# Tuning a helical minibinder against dihydroneopterin aldolase

The binder covers a patch of dihydroneopterin aldolase from Bradyrhizobium canariense made of two loops and their neighbouring helices. The loops offer leucines, histidines and exposed backbone, and the helices add polar and charged side chains. All structures and binding effects described here come from computation, with no experimental measurement behind them.

Target sequence: MVCLKPDSSRLVIFVRELDLPAHVGLYDHEHGHTQPLIFDVEVTLNGAGDEGISSTVDYDKIVRIVQDVLAKGHHLLLETIAKRVCAELFEDHRVKQINVRITKPSALKLARSAGIVWSESR

Starting binder, 67 residues: NPPPPLSPEEIARLRAEIARFIEENLSGSNREYYRLQLEEAEDLGEERQGQVLRALMKVAEEAAAAQ

Folding the sequences together gives this model.
């Protein structure tokens, strides 16, 4: 007897506190060298549990995508970085939602950090 | 002192200048990426767009020199 298919599951693959050098920023003193950016990336897959663990998005691939985006040139806005990371991750048709936090340490004297959170779904 | 804000007419001229520079001087993924940054600047408020466009011209020139 064939049972009803179980309810859809979802899988979130994540990388936290990825610390990478980046050419970023609007100000002249930010040009010509890197500064650290901290990434927190969550990728939600629809139905990935049905295919087992061997079919999952590799966290090493998330890291490589972020590195590849950062290598494209000088980034004026953090939002551009986040949008490009999402575009590259969405090349995998199983990906349904992405959350990217980008933190610029010591961007403000009175705060420990500042940054953005960018979310996309399809 | 920060430079004075750009007028809407100056923004339009600078956008056109940057677009021409990108098309004439950058190639491959550099051209694509600086094109993207120019497009995204259009969504900003006028004052913020002016700041970004000034910086974009500088970094596009630096990218062209490094090719």
């Amino acid at each position: 007897m064939v049972c009803l298919k179980p309810d859809s599951s979802r899988l979130v693959i994540f990388v936290r506190e990825l610390d990478l050098p980046a050419h970023v920023g609007l100000y002249d003193h930010e040009h010509g060298h890197t500064q650290p950016l901290i990434f927190d990336v969550e990728v939600t897959l629809n139905g990935a549990g049905d295919e087992g663990i061997s079919s999952t998005v590799d966290y090493d691939k998330i890291v490589r995508i972020v590195q590849d985006v950062l290598a494209k040139g000088h980034h004026l806005l953090l939002e551009t970085i986040a949008k490009r990371v999402c575009a590259e991750l969405f090349e995998d048709h199983r990906v349904k939602q992405i959350n990217v936090r980008i933190t610029k340490p010591s961007a403000l004297k009175l705060a420990r950090s500042a940054g953005i959170v960018w979310s996309e779904s399809r | 002192n920060p430079p004075p804000p750009l007028s809407p007419e100056e923004i339009a001229r600078l956008r056109a200048e940057i677009a021409r520079f990108i098309e004439e001087n950058l190639s491959g993924s550099n051209r694509e990426y600086y094109r993207l940054q120019l497009e995204e600047a259009e969504d900003l408020g006028e004052e913020r767009q002016g700041q970004v466009l000034r910086a974009l011209m500088k970094v596009a020139e630096e990218a062209a020199a490094a090719q």

The binder's helix 2 lies against the target's Lys72 to Leu76 stretch, Thr80 and Arg84. Helix 3 covers the target's Leu26, Leu76 and Leu77 and reaches Asp28, His31 and His74. Each trial mutates the parent, the best design so far, and is compared with it.

## The target's Leu76 and its surroundings

Trial 1 pairs Q37K on helix 2 with L56Y on helix 3, for a large predicted loss. In the parent, binder Gln37 hydrogen-bonds to the backbone of target His74 and Leu76, and binder Leu56 rests against Leu76. The variant has no reliable docked structure. Lysine cannot accept hydrogen bonds as an amide can, and tyrosine needs more room than leucine, so either could be responsible.

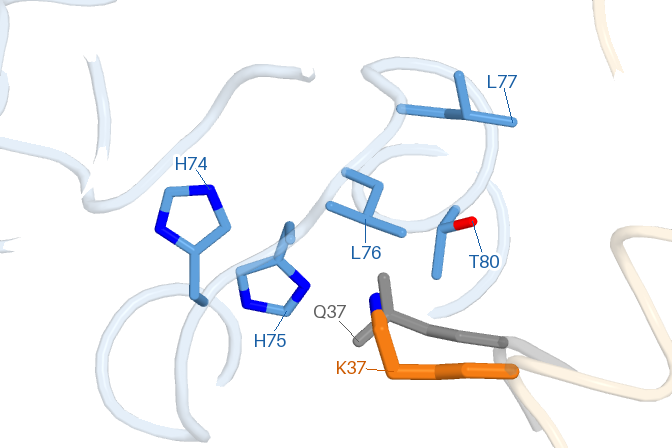
Q37K beside target His74, Leu76 and Thr80, with the old side chain gray, the new one orange and target residues blue. The close-ups each come from a single predicted structure, whose polar contacts are dashed; the text counts only contacts that most of the models share.

Trial 2, L56W with E62Y, scores far below the parent. Binder Leu56 sits against target Leu76, whereas binder Glu62 only grazes His31. With both replaced by aromatics, the binder's position becomes uncertain. Crowding at 56 would fit this result and the previous one, though neither isolates it.

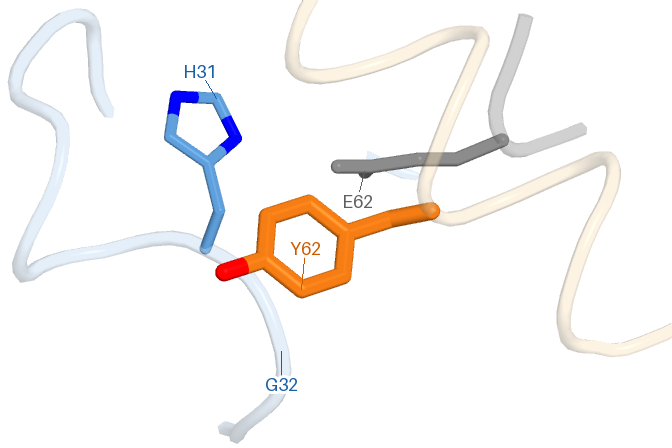
E62Y near target His31 and Gly32.

In trial 3, L36R on helix 2 is predicted to be harmful. Binder Leu36 leans on target Arg84, and the new arginine does too, but brings a like charge close to it. Repulsion is the likely cost. Binder Tyr33 gains a hydrogen bond to Arg84, while Gln37 loses its bond to the target's Leu76 backbone.

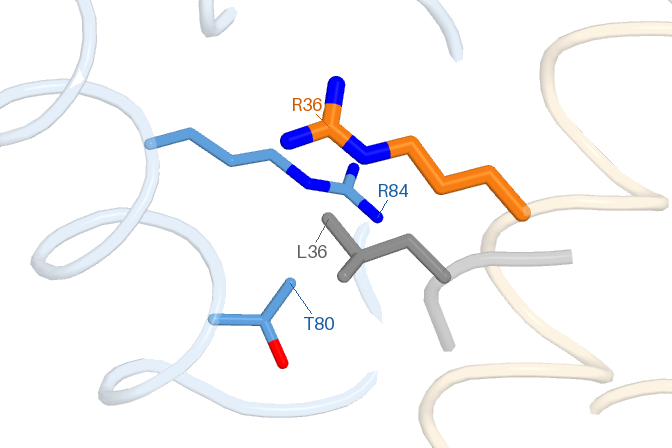
L36R beside target Thr80 and Arg84.

Trial 4 makes L56A alone, and predicted affinity falls. Alanine scarcely reaches target Leu76, which the leucine covered. Binder Gln37 now packs there, and binder Tyr34 loses its hydrogen bond to the target's His74 backbone. Position 56 appears to need enough hydrophobic bulk to span the gap.

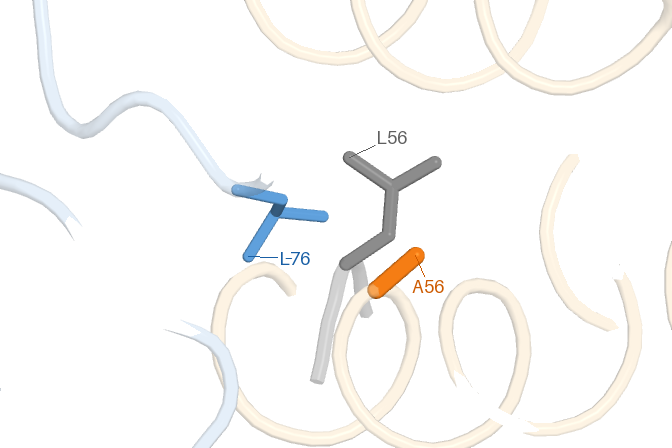
L56A opposite target Leu76.

## Helix 3 and the leucine patch

Trial 5 combines R48L and Q51M and brings a predicted loss. In the parent, binder Arg48 only brushes target Leu26 and Leu77, and Gln51 has no lasting contact. The variant cannot be placed with confidence, so the contacts do not reveal the cause. The starting design remains the parent.

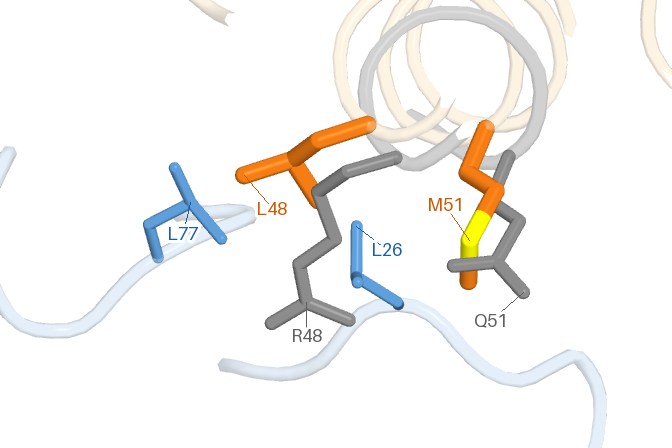
R48L and Q51M near target Leu26 and Leu77.

With V52Y in trial 6, predicted affinity rises. Binder Val52 touches target Leu26 and Leu77, and tyrosine keeps both while extending to Leu76. Its broad ring probably buries more of this hydrophobic patch than the short valine can. V52Y is carried forward in the new parent.

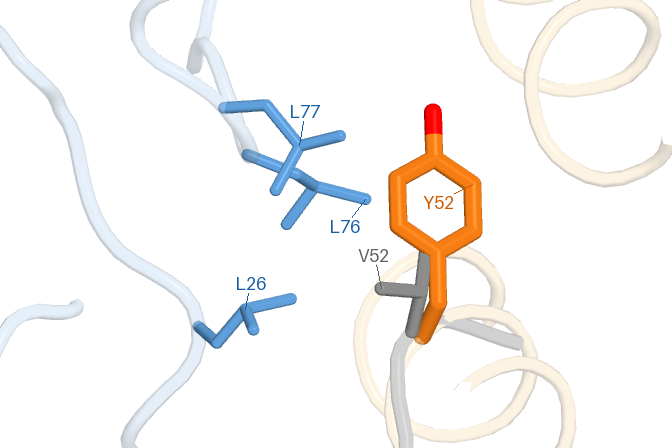
V52Y against target Leu26, Leu76 and Leu77.

Trial 7, Y52F, is a large predicted loss. Phenylalanine meets the same target leucines, but the rest of helix 3 sits differently. Binder Lys58 loses its salt bridge to target Asp28, and Val59 leaves His31. Binder Ala55 moves from target Leu26 to Leu76, and Gln51 picks up Leu26. The tyrosine hydroxyl may help set the helix's position, but it has no identified hydrogen bond to the target, so its role is unexplained.

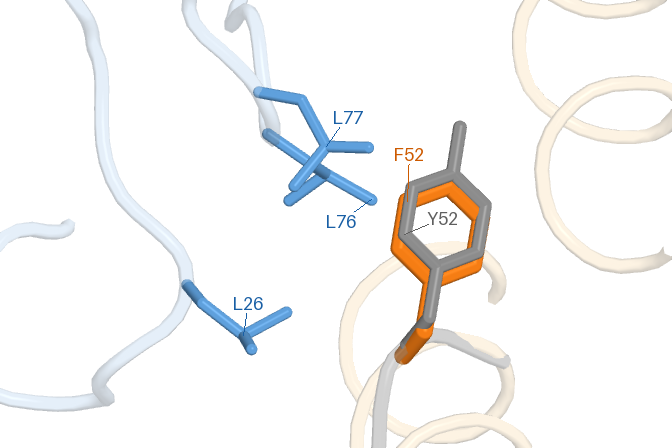
Y52F against target Leu26, Leu76 and Leu77.

In trial 8, Y52E and A55I together score far below the parent. Binder Tyr52 and Ala55 both lie on target Leu26, and the variant finds no dependable binding mode. A carboxylate among leucines is costly to bury, and isoleucine may be too large for the alanine's space. The two effects cannot be separated.

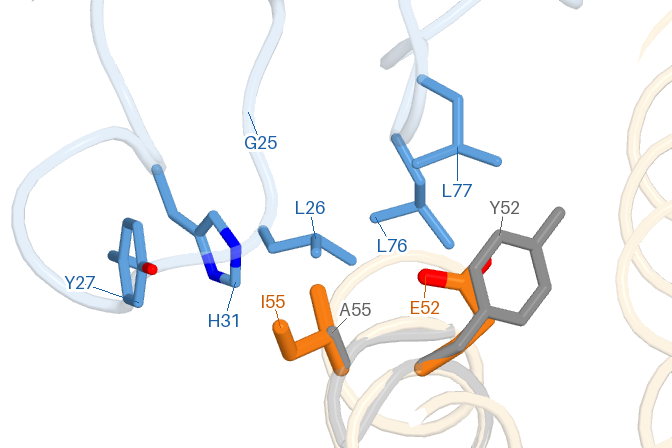
Y52E and A55I, laid onto the parent's pose, near target Leu26, Leu76 and Leu77.

Trial 9 introduces E61R farther along helix 3, which is predicted to be harmful. Neither side chain holds a contact with the target. Binder Gln51 gains packing on target Leu26, and Ala55 on Leu76, but these changes do not account for the loss.

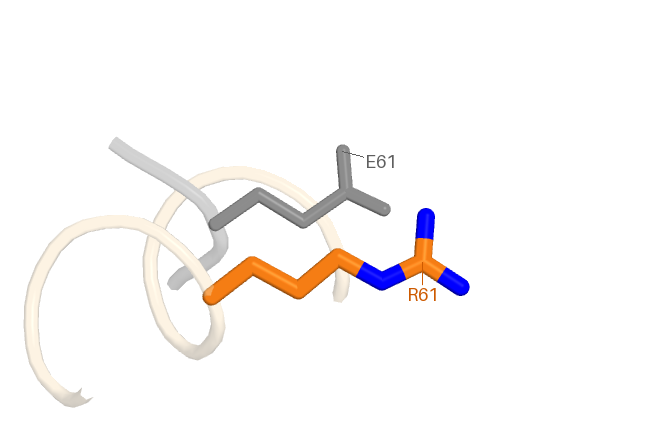
E61R, with no target residue close enough to be drawn.

## Where both helices meet the target

Trial 10 joins Y33R to Y52A, and predicted affinity falls sharply. Binder Tyr33 lies against target Lys72, His75 and Thr80 and hydrogen-bonds to His75, while binder Tyr52 covers the leucine patch. Without them, no clear docked arrangement emerges. Arginine may be repelled by target Lys72 and Arg84, and alanine would leave the leucines poorly covered.

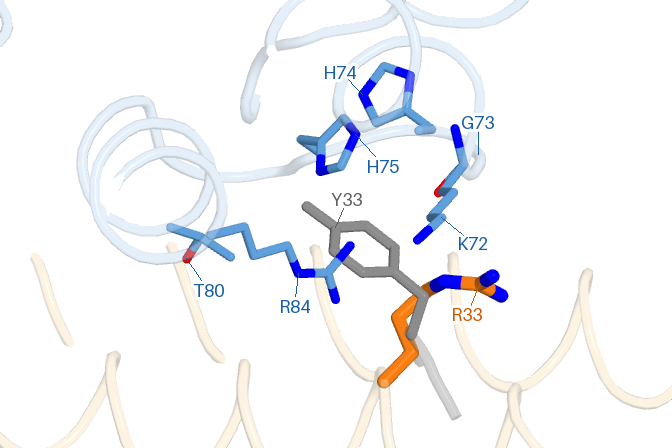
Y33R among target Lys72, His75, Thr80 and Arg84.

Q37T with Y52W, in trial 11, is predicted to be very harmful. The parent's backbone hydrogen bonds from Gln37 and leucine packing from Tyr52 give way to an uncertain model. Threonine is probably too short to reach the target's His74 and Leu76 backbone, and tryptophan may overfill the site at 52. Neither is tested alone.

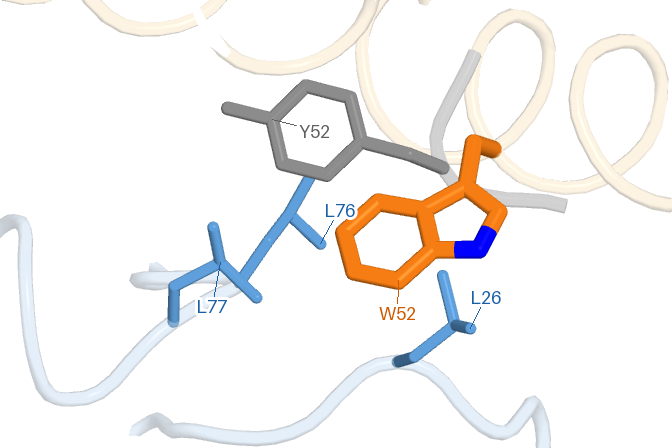
Y52W beside target Leu26, Leu76 and Leu77.

Trial 12 combines E40Q on helix 2 with A55G on helix 3, giving a large predicted loss. Glutamine keeps the glutamate's hydrogen bond to target Thr80 but no longer packs against it. Glycine gives up the alanine's contact with target Leu26 and only skims Leu76.

Helix 2 also rearranges: binder Tyr33 trades target Lys72 for Arg84, and both Tyr34 and Gln37 release the His74 backbone. New packing of binder Gln37 on Thr80 and Gln51 on Leu26 does not compensate. The lost charge and glycine's weak helix preference are both plausible causes.

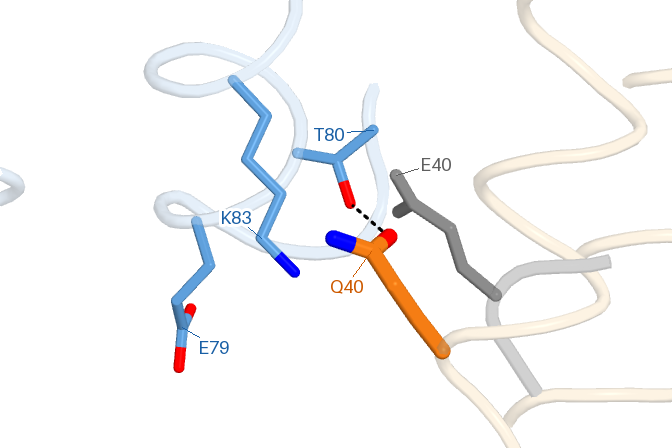
E40Q beside target Glu79, Thr80 and Lys83.

Trial 13, R48M with V59F, scores below the parent. Methionine packs on target Leu26, which the arginine only brushed, and phenylalanine keeps the valine's contacts with target His31, His74 and Leu76. Binder Gln51 and Ala55 gain packing too. However, binder Tyr34 and Gln37 lose all their hydrogen bonds to the target backbone. Extra bulk on helix 3 may lever helix 2 away, at a cost greater than the added packing repays.

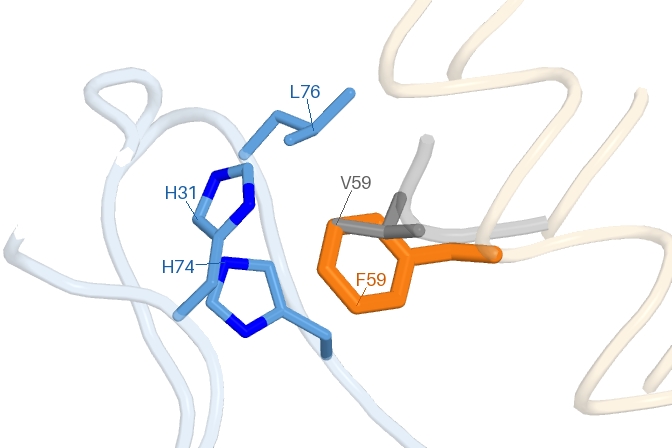
V59F against target His31, His74 and Leu76.

## The rim near the target's His31

In trial 14, E32D with E62K is predicted to be harmless, scoring about level with the parent. Binder position 32 stays clear of the target, and lysine at 62 grazes target His31 just as glutamate does. Charge at 62 seems to matter little. The parent keeps V52Y as its only mutation.

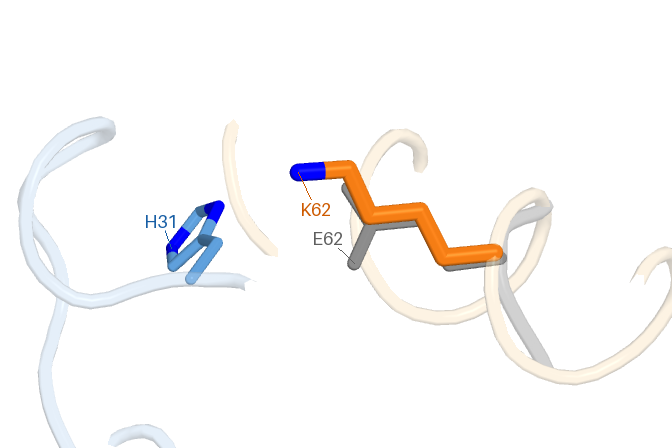
E62K near target His31.

Trial 15 makes E62I, a predicted gain. Isoleucine turns a glancing touch on target His31 into real packing, and binder Tyr33 and Tyr34 gain contact with target Gly73. A compact nonpolar side chain probably settles against the histidine ring better than a flexible, solvated one. E62I joins V52Y in the parent.

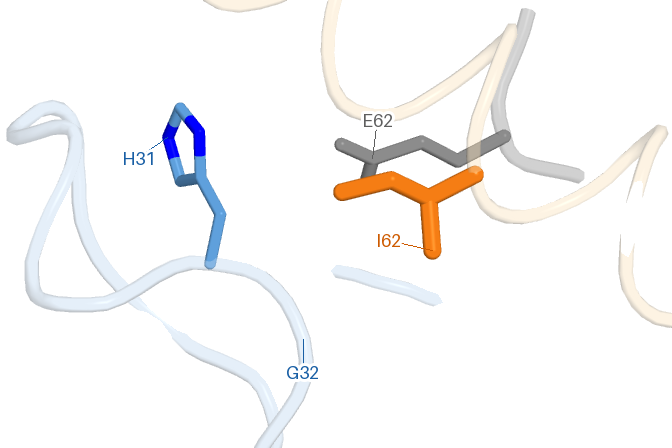
E62I beside target His31 and Gly32.

## Helix 2 and the target's Lys72 to His75 stretch

With Y33N and L56A in trial 16, predicted affinity falls. Asparagine packs on target Lys72 and hydrogen-bonds to its backbone, but gives up the tyrosine's contacts with Gly73, His75 and Thr80. Ala56 again hardly reaches target Leu76, although binder Gln37 and Ala55 now pack there. L56A already gives a predicted loss alone, so the asparagine's share is unknown.

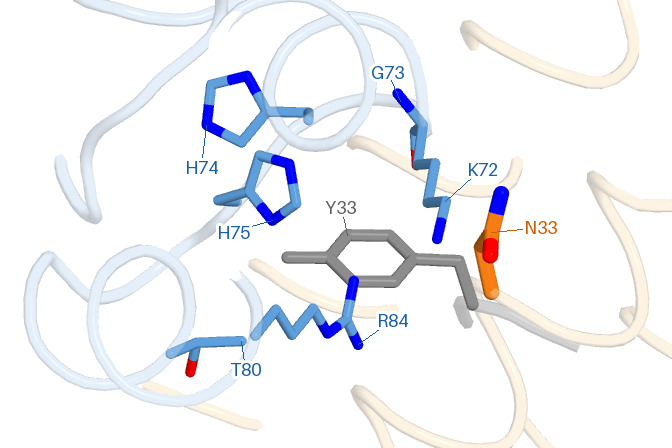
Y33N near target Lys72, Gly73, His75 and Thr80.

Trial 17 pairs Y33H with Q49R and scores above the parent. Histidine keeps the tyrosine's packing on target Lys72, Gly73 and His75 but leaves Thr80. It exchanges the hydrogen bond to His75 for bonds to the target's His74 backbone and Arg84, while binder Tyr34 loses contact with Gly73.

Binder position 49, on helix 3, makes no stable target contact before or after. The contacts therefore point toward histidine, though an indirect contribution from the arginine cannot be excluded. Both mutations are carried forward.

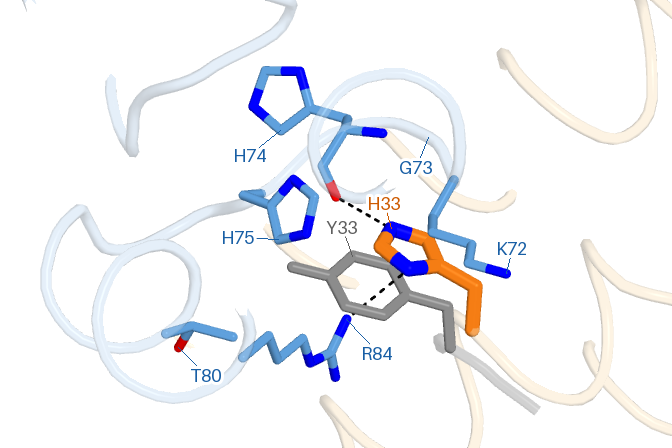
Y33H among target Lys72, Gly73, His74, His75 and Arg84.

In trial 18, H33F is predicted to be harmful. Phenylalanine packs along target Lys72 to His75 but cannot make the histidine's hydrogen bonds. Binder Gln37 also loses its bond to the target's Leu76 backbone, and Glu40 its bond to Thr80. A new salt bridge from binder Arg48 to target Glu79 does not offset this. The site appears to favor a ring with polar atoms.

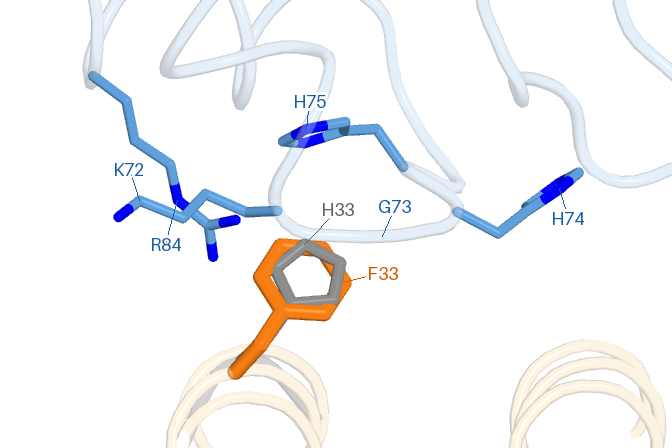
H33F among target Lys72, Gly73, His74, His75 and Arg84.

## The interface as a whole

The best design comes from trial 17 and carries Y33H, Q49R, V52Y and E62I. Its predicted affinity is far above the starting binder's, and its interface is modelled with confidence.

Final sequence: NPPPPLSPEEIARLRAEIARFIEENLSGSNREHYRLQLEEAEDLGEERRGQYLRALMKVAEIAAAAQ

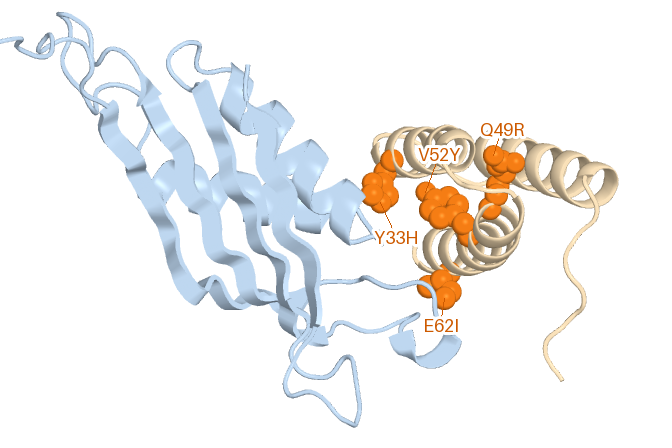
The final complex, with the target pale blue, the binder pale orange and the side chains that differ from the start as orange spheres.

On helix 2, the predictions favor polar side chains that reach the target's exposed backbone. Binder His33, Tyr34 and Gln37 all hydrogen-bond to the backbone of target His74, with Gln37 also reaching Leu76 and His33 also reaching Arg84. Binder Glu40 packs on and hydrogen-bonds to target Thr80.

On helix 3, they favor closely fitted packing: Tyr52 across the target's leucines, small Ala55 on Leu26, Leu56 on Leu76, Val59 among His31, His74 and Leu76, and Ile62 on His31 and Gly32. Binder Lys58 adds a salt bridge to target Asp28.

The predictions argue against a positive charge at binder position 36, phenylalanine at 33 or 52, alanine at 56 and arginine at 61. Larger side chains at 55, 56 and 59 also deserve caution, though they appear only in paired mutations. Added packing is favored where it leaves helix 2's hydrogen bonds to the target backbone intact.